Scientist: What surface does the binder cover on this target, a Suppressor of fused-like domain-containing protein from Eubacteriales?

The target sequence is MDKKKAYDKITRYLKSHYIKYFCDIYENTEQINMAYNGYPNCPDNTIESCIFFHSNCMEYRAYFTNLGAEICRNSSCRTELFRLFNFINAMVWPCVTDVYASNLYHPSYLYTPRIYMTEDGCYDITATIVIPYDFYEVAQLETEDYLTACIPELMDNLSVVIFGLLLEQFSIEEAINFVKTEVLNEK

The starting 69-residue minibinder is GTRLTHLQHRALQRARTAILEAGVGGDVDFEPSEEFKSIDPDADHTSTFYDGDDETTLTVAEILAIVTR

Predicted structure:
């Protein structure tokens, strides 16, 4: 599968699933930008995402809204956030279990998001995944559902603890324990 | 036209997402950042918005006008 075919398949999926999007070219790289409403734990109840179409792979990013970035910018707890992200990146697997999927190539087995705060002046809390077009070709629907539903749901689930920490509602120890109990379902 | 900086591009992306959420003719809830306020309205950058069968192309100047009403 090449870039043009992947781009056209993504836009077809978005249209058929009533996902609003806008198209852009940034630094000579085509991108598709999406917004998802109805996520109750996120700032503005919204997750934003985009896909950059590189020569051989899609780079997916999910963000919180401008309000989420402002909370992050104004917080005194950003250093503690880095420790929380270290724990999340080490322990949290956004597994759509293969109990519900017969495809051994489900993206959750190979393409775990990296979750971080940008340090470029944007203060975006970001989940990033890079998926080759050759993988997308063999697991098309699973990849589309993973990027447009599974990752946004993960971000919404993590939003409670992320903004709880940034707004000083959680200590870092309480935040880590929240992830263990409410996200990882440890008892 | 003027090329957007990385910070201006991200600020414009956030504004475009707010427009997308509200609908192009909708009531947009967006708080402009200093980076957003610094965007040249004549920047040579267009965006095409898709909402079901609706397709709308907006310039930077049009986006700025929508979110600053």
């Amino acid at each position: 599968m090449d870039k043009k075919k992947a781009y056209d398949k993504i836009t077809r999926y978005l249209k058929s699933h009533y996902i609003k999007y806008f198209c852009d070219i940034y630094e000579n790289t085509e991108q598709i930008n999406m917004a998802y409403n109805g996520y109750p734990n996120c700032p503005d109840n919204t997750i934003e995402s985009c896909i950059f179409f590189h020569s051989n792979c899609m780079e997916y990013r999910a963000y919180f809204t401008n309000l989420g970035a402002e909370i992050c910018r104004n917080s005194s707890c950003r250093t503690e956030l880095f420790r929380l992200f270290n724990f999340i990146n080490a322990m949290v697997w956004p597994c759509v279990t293969d109990v519900y999927a017969s495809n051994l190539y489900h993206p959750s087995y190979l393409y775990t998001p990296r979750i971080y705060m940008t340090e470029d002046g944007c203060y975006d809390i970001t989940a990033t995944i890079v998926i080759p077009y050759d993988f997308y070709e063999v697991a098309q629907l699973e990849t589309e559902d993973y990027l447009t539903a599974c990752i946004p749901e993960l971000m919404d689930n993590l939003s409670v603890v992320i903004f709880g920490l940034l707004l000083e509602q959680f200590s870092i120890e309480e935040a880590i324990n929240f992830v263990k109990t409410e996200v990882l379902n440890e008892k | 036209g003027t090329r957007l900086t990385h910070l201006q591009h991200r600020a414009l992306q956030r504004a475009r997402t707010a427009i997308l959420e509200a609908g192009v003719g909708g009531d947009v809830d967006f708080e402009p950042s200093e980076e957003f306020k610094s965007i040249d309205p004549d920047a040579d950058h267009t965006s095409t918005f898709y909402d079901g069968d609706d397709e709308t192309t907006l310039t930077v100047a049009e986006i700025l006008a929508i979110v600053t009403r």

Colleague: It covers a set of strands and nearby loops. The binder's first helix lies across target F22 and the acidic D24, E48 and D124, while its first strand pairs with the target backbone at Y21 and C23. All structures and binding outcomes here are computed predictions, not measurements.

Scientist: Round one combines E21Y, E35R, H45Y and Y50E. Is the effect on affinity enhancing, neutral or detrimental?

Colleague: Strongly detrimental, the prediction says. Binder E21 rests against target A35 and T46, whereas the tyrosine only grazes that area. Binder E50 keeps the backbone bond to target Y21 but loses contact with C23. Binder Y45 preserves a hydrogen bond to target D24, and position 35 makes no lasting contact either way. No single mutation can be blamed, and the starting design remains the incumbent.

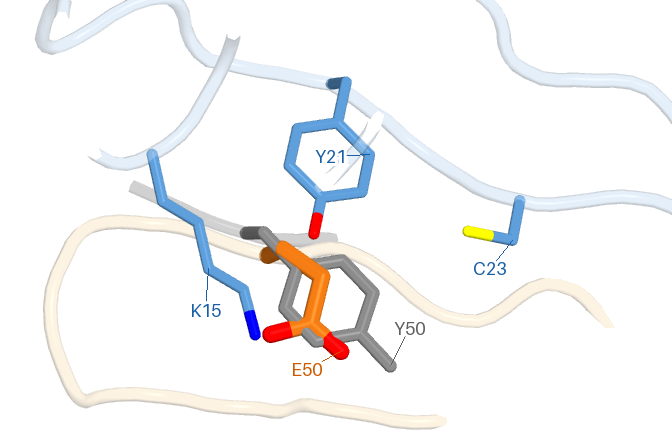
Y50E beside target K15, Y21 and C23, with the old side chain gray, the new one orange and target residues blue. Throughout, dashed lines are the polar contacts of just the one model drawn; the text goes by what most predictions agree on, which may be fewer bonds.

Scientist: What consequence does S47A have for binding?

Colleague: Predicted binding becomes stronger. In the binder's first strand, serine brushes target C23, and alanine brushes F22 as well. Elsewhere, binder R3 gains a salt bridge to target E27 and Q13 reaches target F22 and Q31, though H6 and H45 lose hydrogen bonds. A small nonpolar group may sit better beside the aromatic ring. S47A is carried forward.

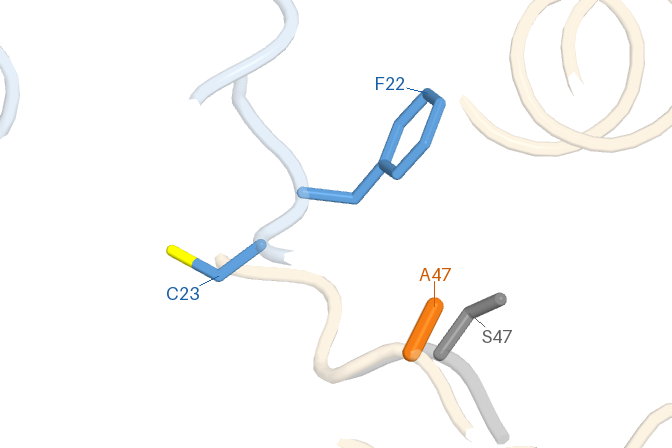
S47A with target F22 and C23.

Scientist: How does R14K compare with the incumbent?

Colleague: It probably matches it in predicted binding. On the helix, lysine keeps the salt bridge to target D124 and the contact with N66, but drops arginine's hydrogen bonds to N66 and the C122 backbone. That suggests the charge and long side chain matter more than those bonds. The incumbent keeps R14.

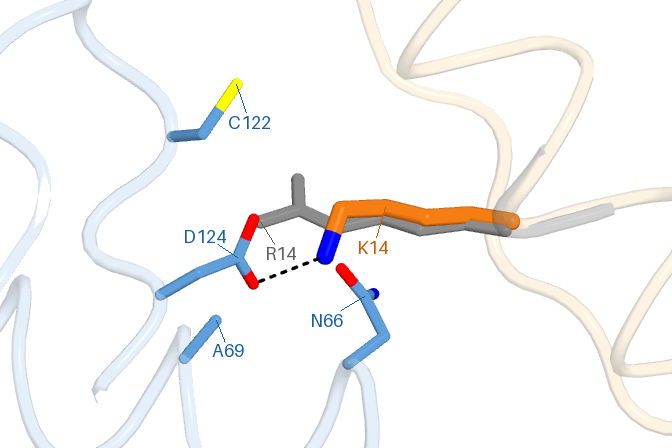
R14K with target N66, A69, C122 and D124.

Scientist: Do H9Y, Q13M, A47I and D51G together strengthen or weaken the complex?

Colleague: They are predicted to weaken it greatly. In the incumbent, binder H9 hydrogen-bonds to target D24, Q13 bonds to target Q31 and N33, A47 lies near target F22, and D51 touches target K20. The mutant cannot be placed reliably on the target, so there are no new contacts to explain the result. The set is dropped.

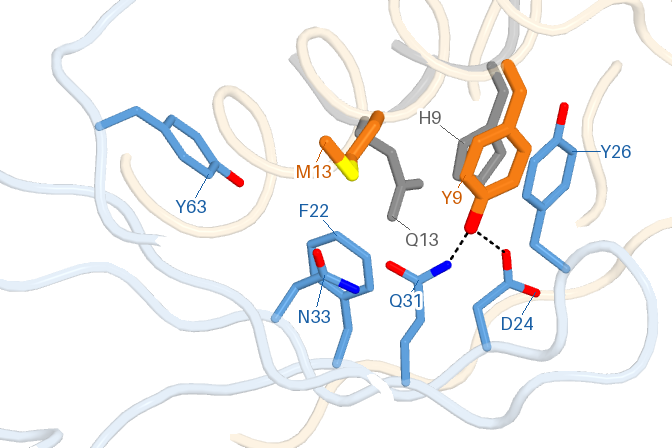
H9Y and Q13M with target F22, D24, Y26, Q31, N33 and Y63.

Scientist: How does E21L alter recognition of the target?

Colleague: Modelled recognition improves. This helix glutamate touches target A35 and T46, but also brings negative charge close to target E48. Leucine keeps the A35 contact without the charge, so relief of repulsion is a likely reason. The tyrosine tried earlier was also uncharged, but fitted loosely and came with other mutations. E21L joins the incumbent.

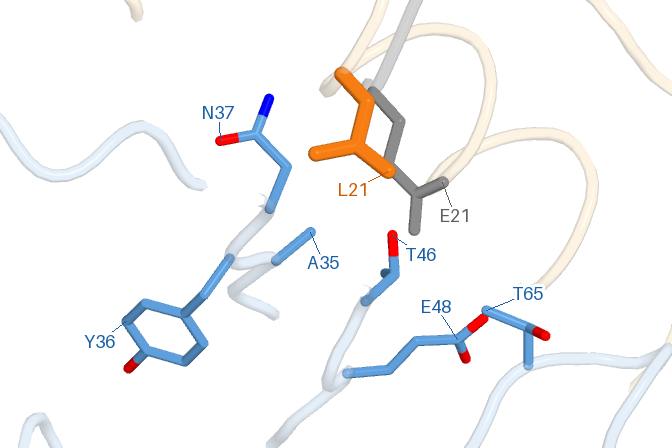
E21L with target A35, Y36, N37, T46, E48 and T65.

Scientist: Does L4Y weaken binding?

Colleague: Yes, it is expected to. Leucine, in the loop before the binder's helix, only skims target Y26, while the tyrosine variant forms a backbone hydrogen bond with it. The contacts don't explain the loss, and L4 stays.

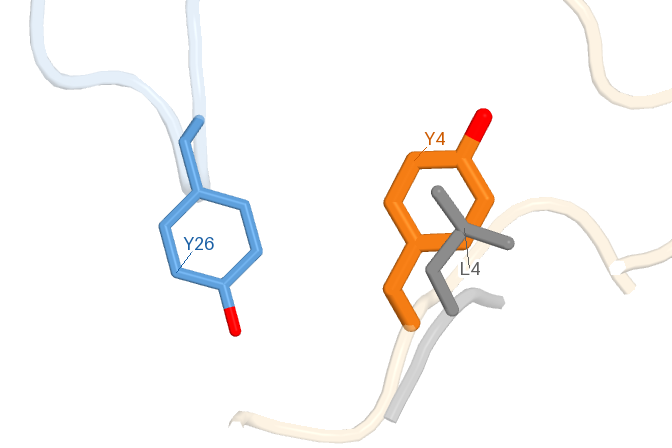
L4Y with target Y26.

Scientist: How would you classify the effect of R10T on affinity?

Colleague: Detrimental, as modelled. Arginine reaches from the helix to form salt bridges with target E48 and D124 and lies against Y63 and C122. Threonine merely grazes C122, and the neighbouring binder residues H6, L7 and R14 lose contacts too. This acidic patch seems to need a long, positive side chain, so R10 is retained.

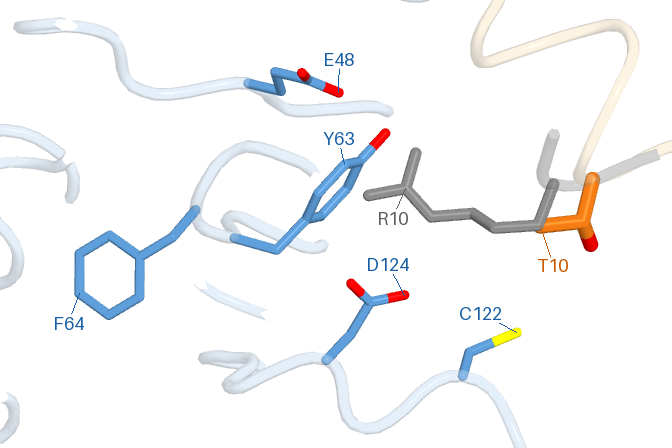
R10T with target E48, Y63, F64, C122 and D124.

Scientist: What happens to binding with L4I, H9T, R14L and T17V?

Colleague: It is predicted to become much weaker. Binder I4 leaves target Y26, T9 lacks histidine's bond to target D24, and L14 touches target N66 but cannot pair with D124. Binder V17 adds contact with target F22, while R10 loses its bridge to target E48. Lost pairing with the acids is a plausible cause, though no mutation is isolated. None is kept.

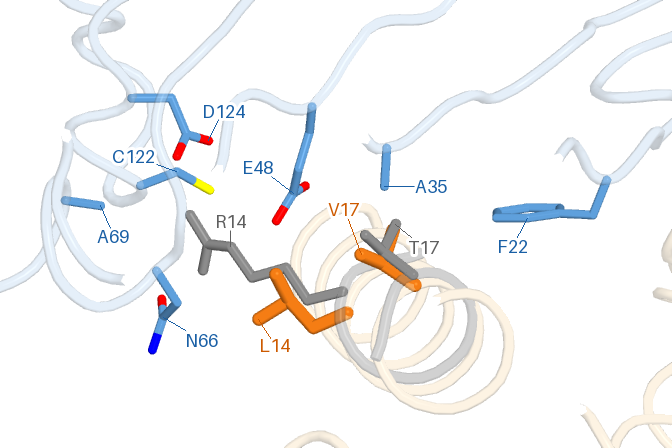
R14L and T17V with target F22, A35, E48, N66, A69, C122 and D124.

Scientist: How does a binder with H6S, R16Q, T17V and F49I fare against the incumbent?

Colleague: It probably outperforms it in computed binding. Binder S6 gives up histidine's contacts with target D120 and bonds through the backbone to Y26. Binder Q16 trades a salt bridge with target D24 for hydrogen bonds to D24 and N33. Binder V17 adds target A35 to its E48 contact, and I49 lies against target F22 as phenylalanine did. The credit belongs to the group, which is carried forward whole.

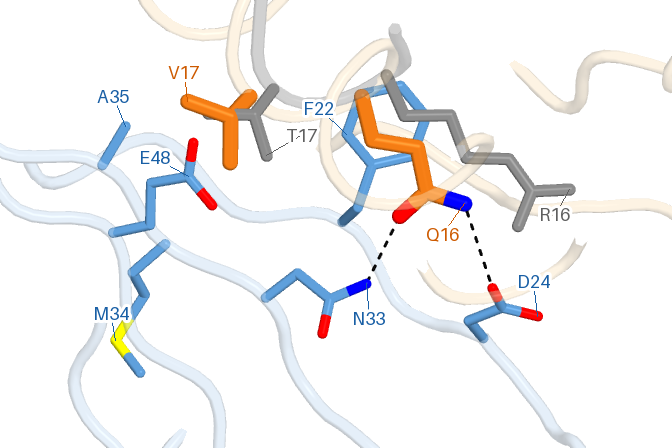
R16Q and T17V with target F22, D24, N33, M34, A35 and E48.

Scientist: Does E35M strengthen or weaken the complex?

Colleague: It weakens the modelled complex. Glutamate, on the binder's second helix, lightly touches target R73 and G121, while methionine has no lasting partner. Binder Q16 also loses its hydrogen bonds to the target. A loose attraction to R73 may be worth something, but the contact is thin evidence. E35 stays.

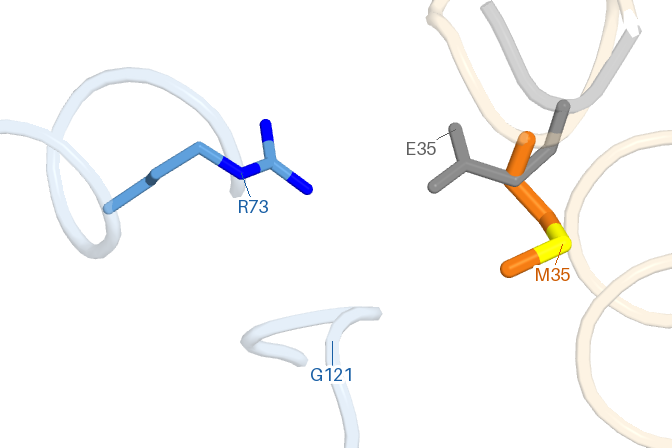
E35M with target R73 and G121.

Scientist: What does R3K do to recognition?

Colleague: Predicted recognition worsens. Arginine in the binder's opening loop forms a salt bridge with target E27, but lysine makes no stable contact, and binder Q16's bonds disappear again. Arginine's longer reach and broad charged tip may hold that bridge more easily, so equal charge need not mean equal performance. R3 remains.

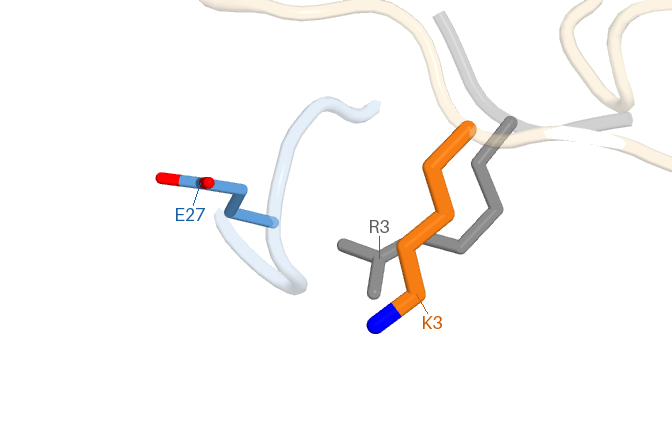
R3K with target E27.

Scientist: Does V17T weaken binding?

Colleague: No, predicted binding looks unaffected. The two residues have similar branched shapes, and both lie against target A35 and E48. Restoring the original threonine at no evident cost suggests that the earlier group's gain came mainly from its other mutations. The incumbent keeps V17.

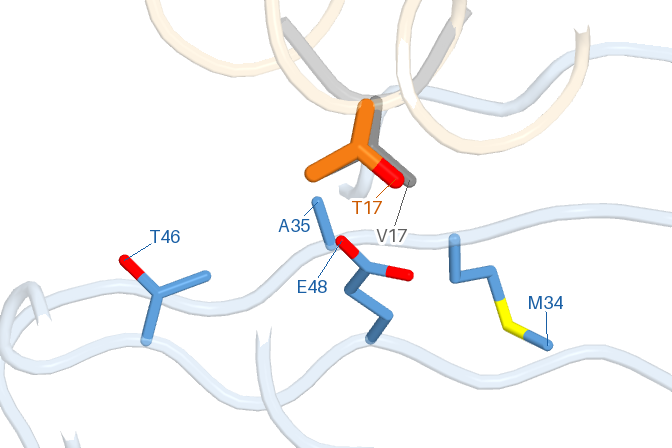
V17T with target M34, A35, T46 and E48.

Scientist: Is T48Y enhancing, neutral or detrimental for affinity?

Colleague: Severely detrimental in the prediction. Both residues make the same backbone bond from the binder's strand to target C23, so that contact doesn't explain it. On the helix, binder Q13 loses contact with target N33, and Q16 loses its bonds to target D24 and N33. The bulky ring might disturb how the binder sits, but that is a guess. T48 stays.

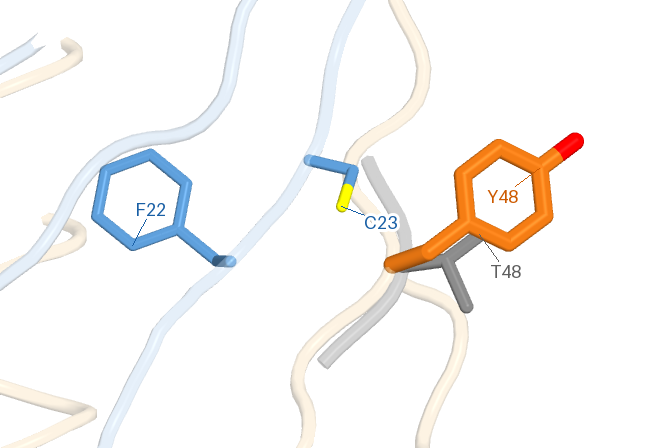
T48Y with target F22 and C23.

Scientist: What follows for binding from Y50P?

Colleague: Computed binding becomes weaker. Tyrosine pairs through its backbone with target Y21 and leans on both Y21 and C23. Proline still touches Y21, but the C23 contact and the backbone bond vanish. Proline has no amide hydrogen to donate, which probably makes it a poor fit for this strand pairing. Y50 is retained.

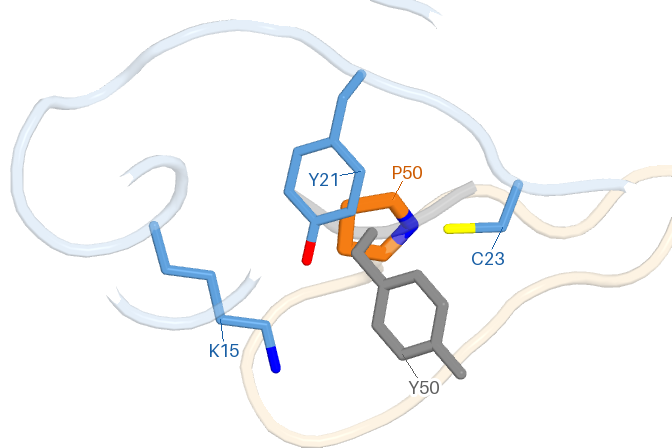
Y50P with target K15, Y21 and C23.

Scientist: How do R10D, R14G, Y50N and D51E together compare with the incumbent?

Colleague: The variant probably underperforms it in predicted binding. Binder D10 and G14 lose hold of the target, removing the arginines' bridges to its E48 and D124. Binder N50 keeps the backbone pairing and touches target K15 instead of C23, while E51 touches target K20 without the former salt bridge. The loss is consistent with R10T, but cannot be divided among the mutations. The set is discarded.

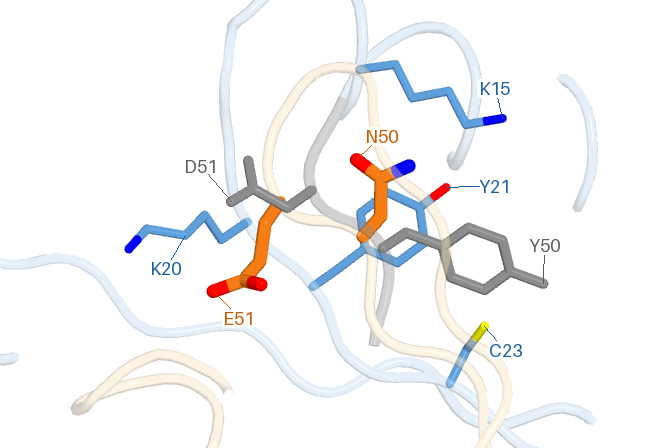
Y50N and D51E with target K15, K20, Y21 and C23.

Scientist: Do L4F, L7F, S33R and L58F strengthen or weaken the complex?

Colleague: They are expected to weaken it. Binder R33, in a loop, gains a hydrogen bond to target N66 and a salt bridge to E70. Binder F7 shifts from target D120 to G121 and C122, and F58 keeps leucine's contact with target F22. However, binder positions 4 and 5 lose backbone bonds to target Y26, and H9 loses its bond to target D24. Those losses may outweigh the gains. The incumbent stands.

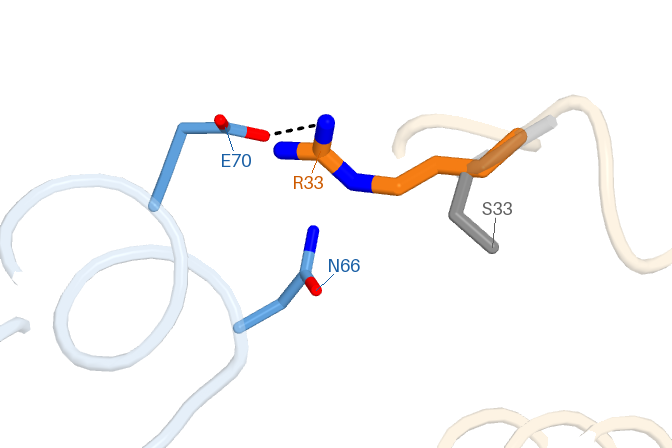
S33R with target N66 and E70.

Scientist: How do L7D, H9Y, I49R and D51E alter recognition?

Colleague: Modelled recognition is essentially unchanged. Binder Y9 keeps histidine's contacts with target D24 and Y26 and adds bonds to Q31 and N33. Binder D7 touches target C122 instead of D120, R49 still lies against target F22, and E51 keeps the bridge to target K20. Gains and costs may cancel, or each may be small. H9Y is evidently tolerable in this company, but the set is not adopted.

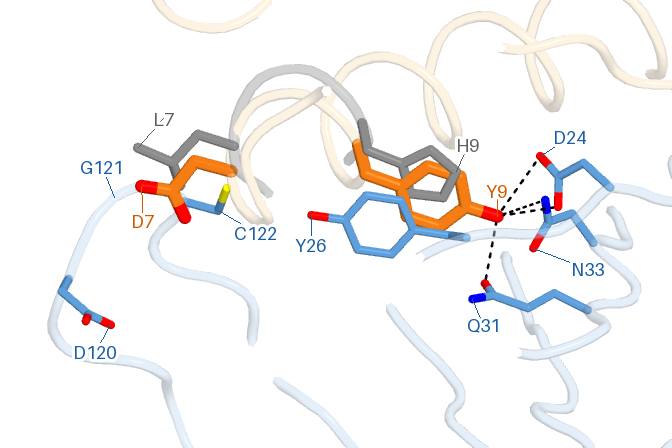
H9Y and L7D with target D24, Y26, Q31, N33, D120, G121 and C122.

Scientist: Do R14D, Q16L, L20A and T48N weaken binding?

Colleague: Yes, the predicted drop is large. Binder D14 forfeits the bridge to target D124 and puts negative charge near E48. Binder L16 still touches target F22 but cannot make glutamine's hydrogen bonds. Binder L20 nestles among target K20, Y21, F22, M34 and A35, whereas alanine only brushes K20 and F22. Binder N48 preserves the strand pairing. Repulsion, lost bonds and lost packing could all contribute, and the set is rejected.

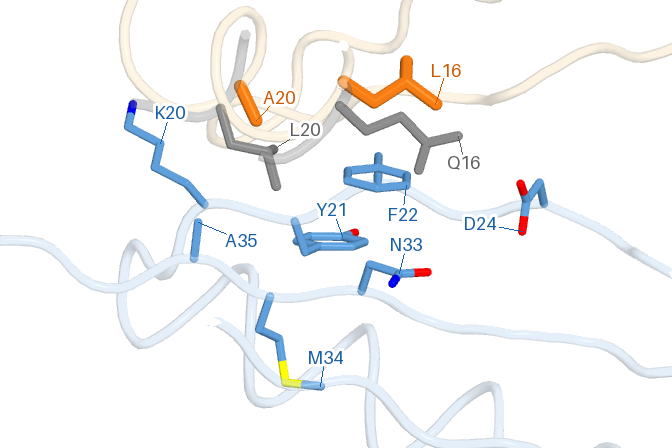
L20A and Q16L with target K20, Y21, F22, D24, N33, M34 and A35.

Scientist: Which design is best overall?

Colleague: The one carrying H6S, R16Q, T17V, E21L, S47A and F49I. It is predicted to bind far better than the start, with a confidently modelled interface.

Its sequence is GTRLTSLQHRALQRAQVAILLAGVGGDVDFEPSEEFKSIDPDADHTATIYDGDDETTLTVAEILAIVTR

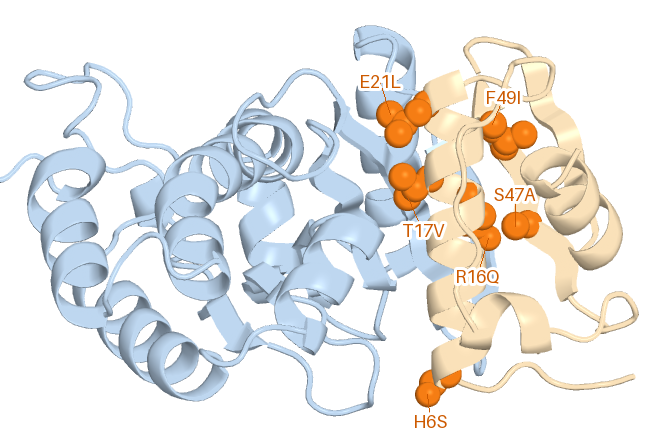
The final complex, with the target pale blue, the binder pale orange and side chains that differ from the start as orange spheres.

Scientist: What does this target want from a binder?

Colleague: The predictions favor positive charge facing its acids: binder R10 at target E48 and D124, arginine or lysine at binder position 14, and binder R3 at target E27. They favor leucine over glutamate at binder position 21, and accept valine or threonine at 17.

Around target F22, the best model places nonpolar binder residues I19, L20, A47, I49 and L58, with binder H9 and Q16 hydrogen-bonding to target D24, although only A47's benefit is isolated. Binder T48 and Y50 pair through their backbones with target C23 and Y21.

On the binder, the predictions argue against acids near target E48, a short side chain at position 10, tyrosine at 4 or 48, methionine at 35 and proline at 50.